# Nanobody substitutions against an archaeal DUF3303 domain-containing protein

Target, a DUF3303 domain-containing protein from Archaea: MMAIMFFAYKELSEEEEEQAGKEWDELLEKLPEGIEITTVDHAFGTEYNGFLIIEAADFQTYLRFWKSLKDDIRWYVSRTRTIIGTER

Starting nanobody, numbered sequentially rather than by an antibody scheme: QVQLVESGGGLVQAGGSLRLSCAASGFTFSDGYMHWYRQAPGKEREWVAAISYSSGKTHYADSVKGRFTISRDNAKNTVYLQMNSLKPEDTAVYYCNVDLDINILRSGEYWGQGTQVTVSA

Folding the sequences together gives this model.
Amino acid sequence: MMAIMFFAYKELSEEEEEQAGKEWDELLEKLPEGIEITTVDHAFGTEYNGFLIIEAADFQTYLRFWKSLKDDIRWYVSRTRTIIGTER
Amino acid sequence: QVQLVESGGGLVQAGGSLRLSCAASGFTFSDGYMHWYRQAPGKEREWVAAISYSSGKTHYADSVKGRFTISRDNAKNTVYLQMNSLKPEDTAVYYCNVDLDINILRSGEYWGQGTQVTVSA
Repeated sequence: MMAIMFFAYKELSEEEEEQAGKEWDELLEKLPEGIEITTVDHAFGTEYNGFLIIEAADFQTYLRFWKSLKDDIRWYVSRTRTIIGTER
Repeated sequence: QVQLVESGGGLVQAGGSLRLSCAASGFTFSDGYMHWYRQAPGKEREWVAAISYSSGKTHYADSVKGRFTISRDNAKNTVYLQMNSLKPEDTAVYYCNVDLDINILRSGEYWGQGTQVTVSA
């Protein structure tokens, strides 16, 4: 199954942005089995800054990961909107 | 139907303390990643503090680290901001905030009405 999560950053200091980037890199290195993420940064024409494409083995794996992901990133991400679906 | 109501603001002398409260309703509170923001006259709104779904993860803006503490009581559906060692530059309207991304009926960014904090020299 797939999810697209649009995100917008908070306005942060340079030091806070550096810490957020480091935490994101560490998260990507430790993704749970059955989760793949593609990050699209610098989106244009919307109020969002980018989006994630999240591929999950099944819906239960996705739900556990999605809440954990938001718990890790919400301190530097002000808004998200998520669309979920299945491949043909 | 989502409602956030701040209280506890007031006038205090520099060096003093205040505790702000944010009562939340209209959503499952344990799903809310809660934030405090503030806006001083003539300035843009700025982020102050954040608390995760569990009370174990907190983050603070550099300007308030060591002086402010965010906490939550899930049984009371309430978020707190303990403000110590207050400075005149902390004078602002303080806002409680949550962004929900759970389903089409409960998705949105929500703000309280704000509570005024004034710190006199």

All structures and binding effects described here were computed, not measured at the bench.

## 1. L105Y and S107I

The first candidate combined L105Y and S107I in the binder's CDR3 and scored far below the starting design. Originally, L105 had no stable contact and S107 only grazed target R81. The candidate could not be placed reliably on the target, so contacts offered no explanation. The starting design remained the reference.

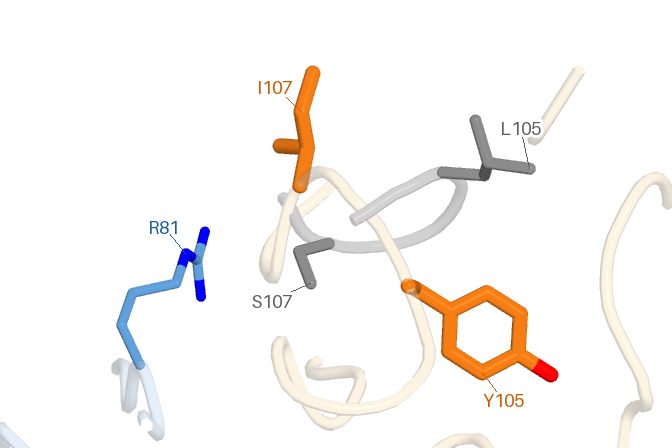
L105Y and S107I overlaid on the earlier pose near target R81, with old side chains gray, new ones orange and target residues blue. Each close-up shows one of several predicted models, with close polar atoms joined by dashes; the text goes by what most predictions agree on, which may be fewer bonds.

## 2. S52G, L105Y and R106E

With S52G in CDR2 and L105Y and R106E in CDR3, the candidate outperformed the reference in silico. The pose shifted, and two previously unengaged positions met a target strand: Y105 hydrogen-bonded backbone to backbone with T82 and rested against I84, while E106 formed a salt bridge with R81. Reversing the charge near that arginine plausibly helped, though no substitution was isolated. G52, like the serine, only brushed target D71. This became the reference.

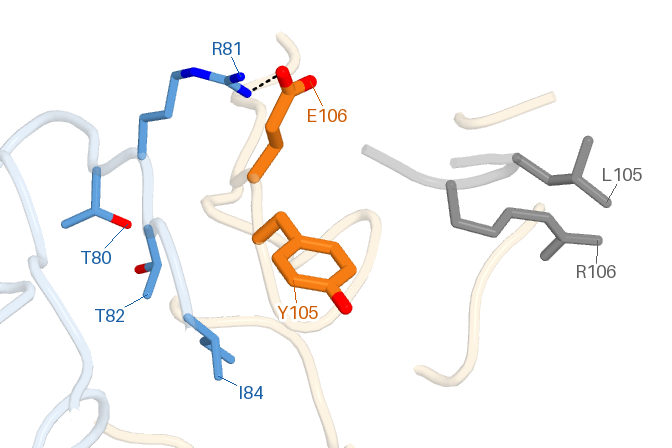
L105Y and R106E beside target T80, R81, T82 and I84, with the old binder overlaid on the new pose.

## 3. G52S, S55I and Y105N

Together, G52S, S55I and Y105N brought a large predicted loss. In CDR2, S52 gained a hydrogen bond to target D71, but I55 only leaned against that residue where serine had bonded to it. N105 kept the backbone pairing with target T82 but left I84 uncovered. Both losses may have contributed, and the reference was kept.

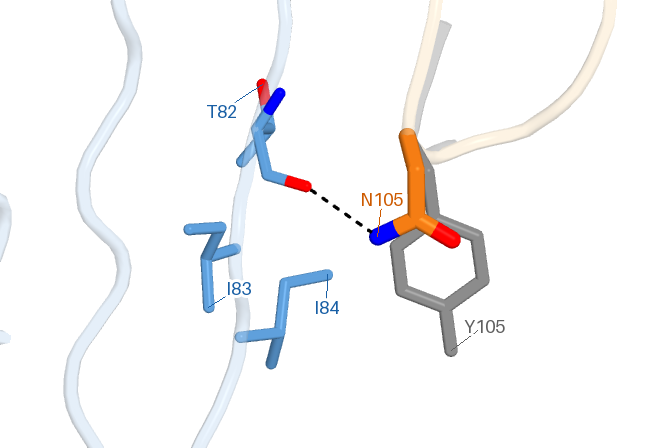
Y105N with target T82, I83 and I84.

## 4. D101T

The CDR3 substitution D101T ranked worse than the reference and was dropped. The aspartate had formed salt bridges with target K70 and R74 while lying against W66. Threonine stayed against W66 and hydrogen-bonded to K70, but a neutral hydroxyl was probably a poor replacement for a negative charge between basic residues.

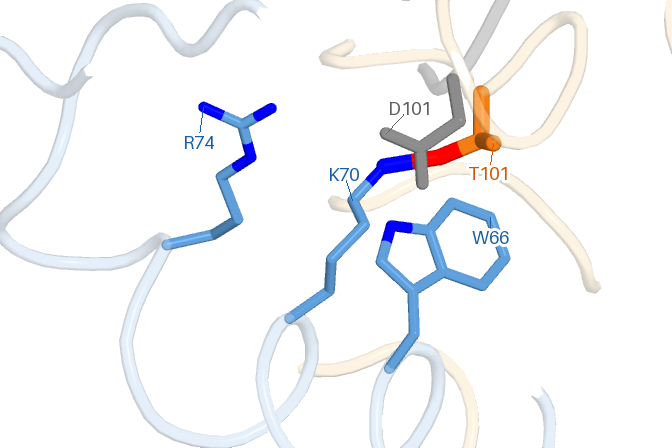
D101T with target W66, K70 and R74.

## 5. G108E

G108E, also in CDR3, was predicted to bind more tightly and became the reference. Neither residue made a lasting target contact. Elsewhere, binder D99 switched its salt bridge from target K10 to R74, and binder W47 met K10 as Y37 lost its hydrogen bond there. These exchanges did not clearly explain the gain.

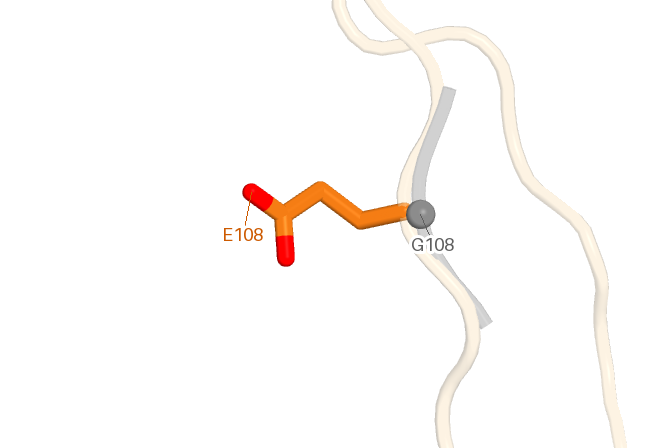
G108E, with no target residue close enough to be drawn.

## 6. Y105W

Enlarging the CDR3 ring through Y105W gave a predicted loss. Tryptophan preserved both the backbone bond with target T82 and the contact with I84, so the contacts left the result unexplained. Tyrosine was retained.

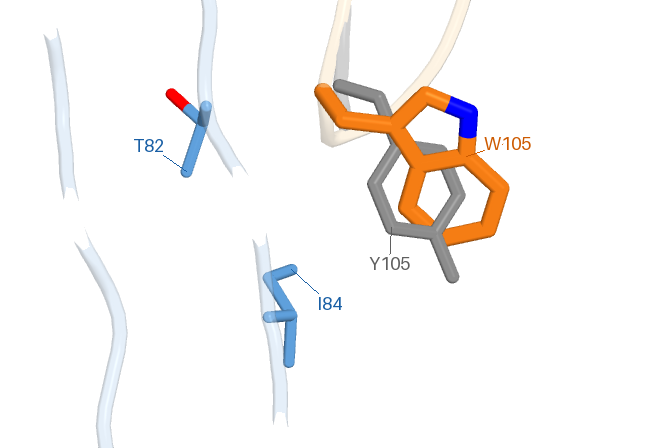
Y105W with target T82 and I84.

## 7. Y33K, Y53F and D99P

A candidate carrying Y33K, Y53F and D99P, one in each CDR, scored far below the reference and was set aside. K33 formed a salt bridge with target D71 but lost the tyrosine's packing and hydrogen bond with W75. F53 gave up target K67 and scarcely reached D71. P99 still lay against target R74 but could not pair with its charge. The new salt bridge apparently could not offset these scattered losses.

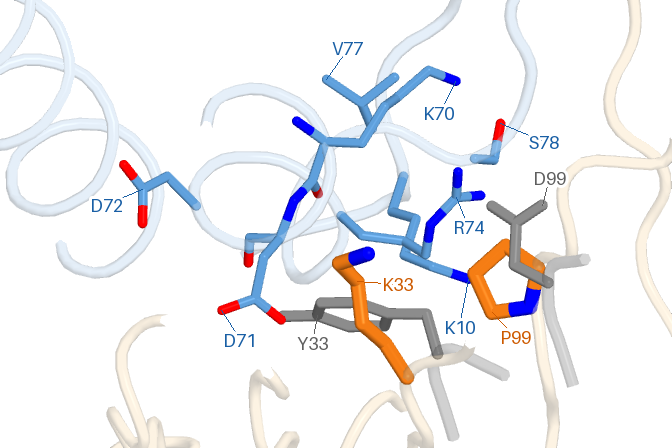
Y33K and D99P with target residues including K70, D71 and R74.

## 8. Y33F, Y105K and E109T

Y33F, Y105K and E109T together were predicted to bind much more weakly and were not kept. F33 still nestled against target D71, R74 and W75 but, lacking a hydroxyl, lost the hydrogen bond to the W75 backbone. K105 retained the contacts with target T82 and I84, and position 109 stayed marginal to target S78. Binder S54 also left D71. The blame could not be assigned to one substitution.

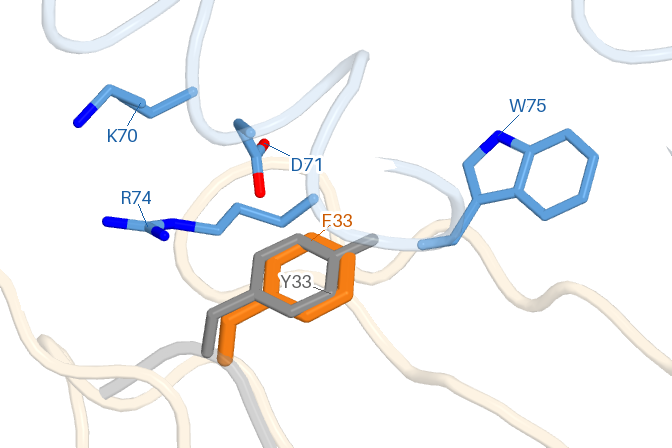
Y33F with target K70, D71, R74 and W75.

## 9. H59Q

H59Q in CDR2 underperformed in silico, so histidine stayed. H59 had both lain against target W75 and hydrogen-bonded to it. Glutamine kept the packing but bonded to target E23 instead, while binder S54 lost hold of D71. The histidine ring may have been the better partner for the tryptophan.

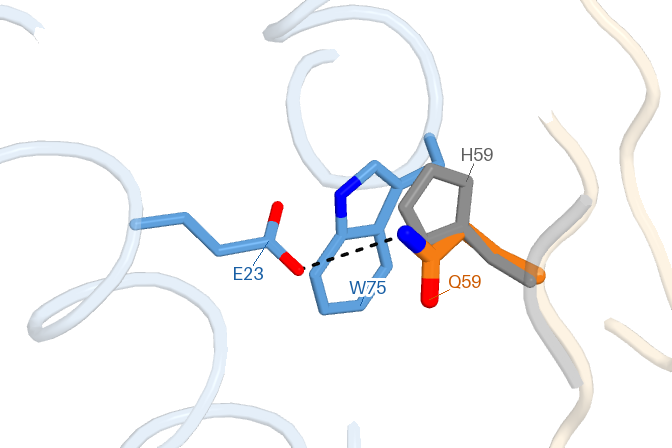
H59Q with target E23 and W75.

## 10. G52A, I104L and E106Y

Combining G52A, I104L and E106Y produced a large predicted loss, leaving the reference unchanged. In CDR3, I104 had sat against a hydrophobic patch of target F59, W66 and I84, whereas leucine reached L63 instead of I84. Y106 lay along target R81 without the glutamate's salt bridge. A52 remained peripheral, but binder D31 and Y53 both lost target K67. Lost charge pairing and altered packing were both plausible causes.

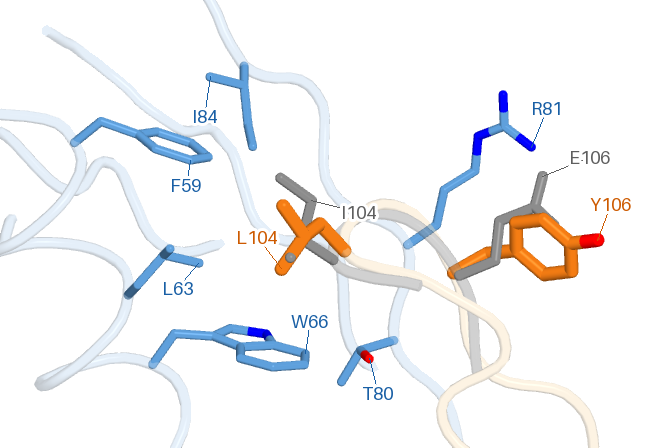
I104L and E106Y with target F59, L63, W66, T80, R81 and I84.

## 11. H35S, H59L and D101Q

The candidate with H35S, H59L and D101Q ranked far worse and was discarded. No dependable pose emerged, so its contacts were unknown. In the reference, H35 in CDR1 had made only glancing contacts, but H59 had bonded to target W75 and D101 had paired with K70 and R74. Removing that histidine and that charge was consistent with the losses in candidates 9 and 4.

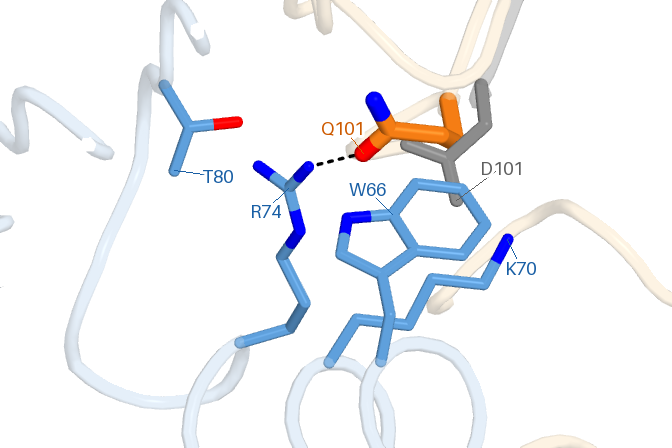
D101Q with target W66, K70, R74 and T80.

## 12. Y53R and S54H

Y53R and S54H, neighbors in CDR2, scored below the reference and went no further. R53 kept the backbone hydrogen bond to target D71 but lost the tyrosine's other contacts with K67 and D71. H54 hardly reached D71, which serine had held closely. Binder D31 also lost its salt bridge to K67, suggesting a looser fit along this target helix.

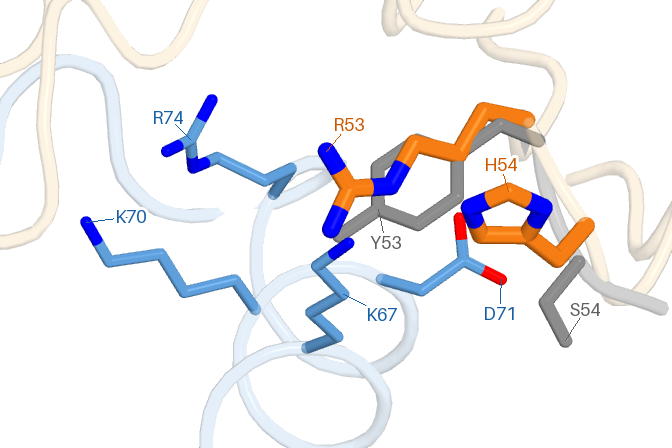
Y53R and S54H with target K67, K70, D71 and R74.

## 13. Y33I and S54R

Pairing Y33I with S54R was predicted to weaken binding, and the reference stood. I33 touched target D71 and R74 but no longer W75. R54 kept its backbone bond to D71 yet placed a positive charge beside target K67, which binder Y53 ceased to contact. Either the missing ring or charge repulsion could have been responsible.

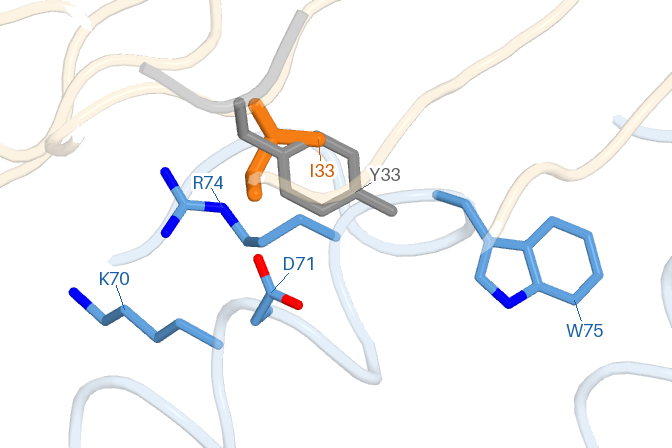
Y33I with target K70, D71, R74 and W75.

## 14. Y33W

On its own, Y33W in CDR1 ranked worse and was not adopted. The larger ring met target K70, D71 and R74 but gave up W75, and binder Y53 lost contacts with K67 and D71. This suggested that extra bulk at position 33 disturbed the neighboring CDR2.

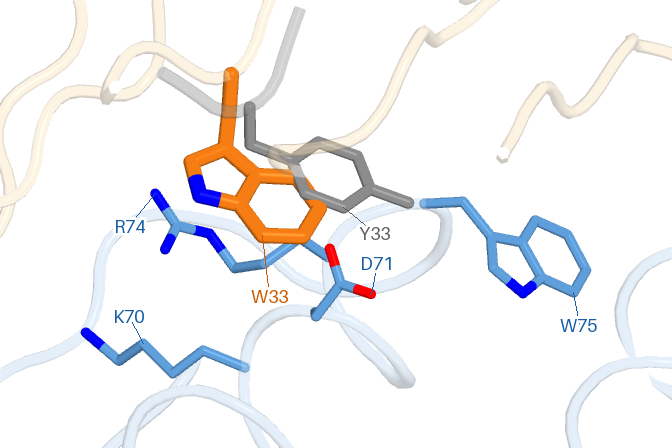
Y33W with target K70, D71, R74 and W75.

## 15. G52F

G52F underperformed the reference in silico, and glycine was retained. Where glycine had only skirted target D71, phenylalanine pressed against R74 and W75. However, binder Y33 and A50 both lost their packing with W75, so the new ring appeared to displace existing contacts rather than add to them.

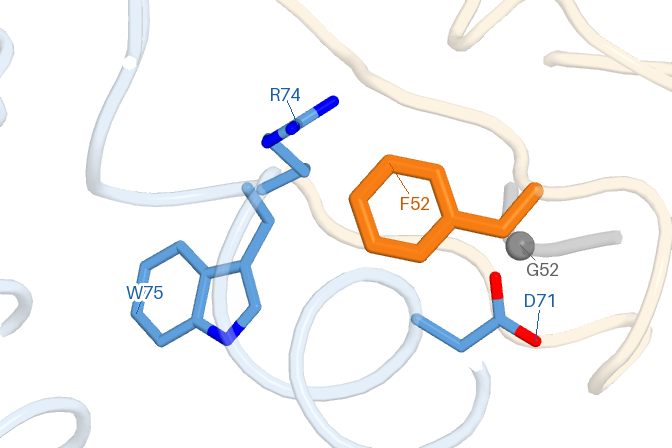
G52F with target D71, R74 and W75.

## 16. Y33H and D99W

Y33H with D99W gave a predicted gain and became the reference. H33 preserved the packing with target D71, R74 and W75, and hydrogen-bonded to the backbone of D71 instead of W75. W99 surrendered the salt bridge with target R74 but spread across R74, S78 and R79, a surface whose long arginine side chains could suit a broad aromatic ring. Binder H35 and Y37 also gained hydrogen bonds to target K10. The two substitutions' contributions were not separated.

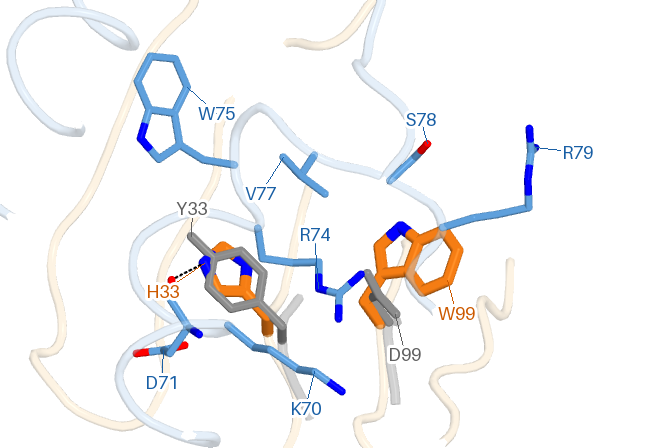
Y33H and D99W with target residues including D71, R74, W75, S78 and R79.

## 17. D101T and S107I

D101T and S107I, both in CDR3, were predicted to bind far more weakly and were rejected. T101 kept only target W66, losing the contact with K70 and the salt bridge with R74. S107 had hydrogen-bonded to the side chain and backbone of target T80, whereas isoleucine lay against K70 and R74. Binder Y105 also lost its backbone pairing with T82, suggesting that the loop had loosened from the strand.

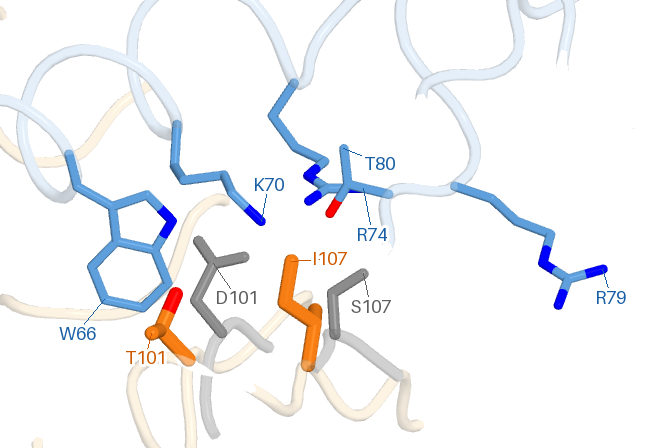
D101T and S107I with target W66, K70, R74, R79 and T80.

## 18. S107I

S107I alone scored below the reference and was not kept. Isoleucine exchanged the serine's hydrogen bonds with target T80 for faint contacts with K70, R74 and T80, probably because it lacked a hydroxyl. The loss was smaller than in candidate 17, implying that D101T had added its own cost there.

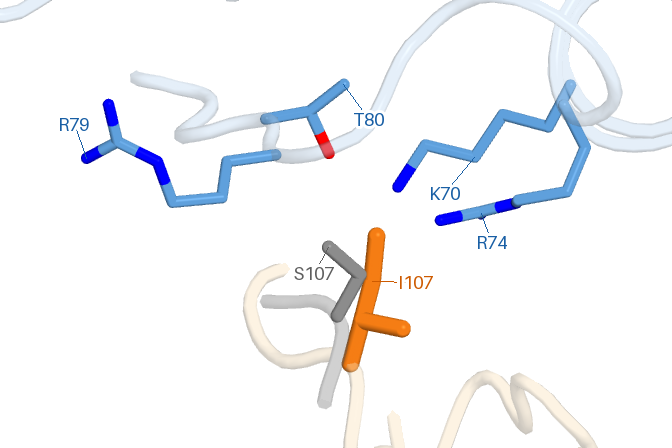
S107I with target K70, R74, R79 and T80.

## The resulting design

Candidate 16 was the best overall, carrying Y33H, S52G, D99W, L105Y, R106E and G108E. It ranked far better than the starting design, and its interface was modelled with confidence.

Final nanobody: QVQLVESGGGLVQAGGSLRLSCAASGFTFSDGHMHWYRQAPGKEREWVAAIGYSSGKTHYADSVKGRFTISRDNAKNTVYLQMNSLKPEDTAVYYCNVWLDINIYESEEYWGQGTQVTVSA

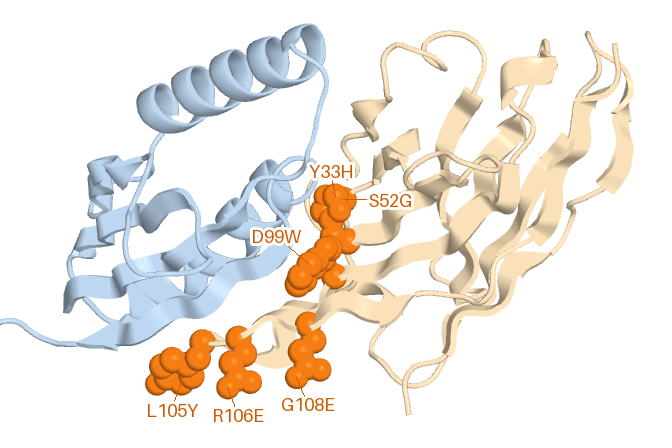
The whole final complex, with the target pale blue, the binder pale orange and side chains that differ from the start as orange spheres.

## What the predictions favored

Along the target's T80–I84 strand, the predictions favored a CDR3 with a hydroxyl at binder 107 for T80, an acid at 106 for R81, and tyrosine at 105 covering I84 while its backbone paired with T82. Binder I104 met the hydrophobic F59, W66 and I84 patch, and an acid at 101 suited basic K70 and R74. Single substitutions supported D101, Y105 and S107 directly, as well as E108, which made no steady contact.

Around target D71, R74 and W75, the preferred binder had histidines at 33 and 59, glycine at 52, and tryptophan at 99 reaching toward R79. Binder Y53, S54 and S55 held D71 through their backbones, D31 paired with K67, and framework W47 met W75 from alongside L12 and E16.

The predictions disfavored neutralizing binder 101, making 107 hydrophobic, swapping H59 for glutamine, and placing bulkier rings at 33, 52 or 105. On evidence from combined substitutions only, they also argued against removing the acid at 106 or putting arginine at 53 or 54, near target K67.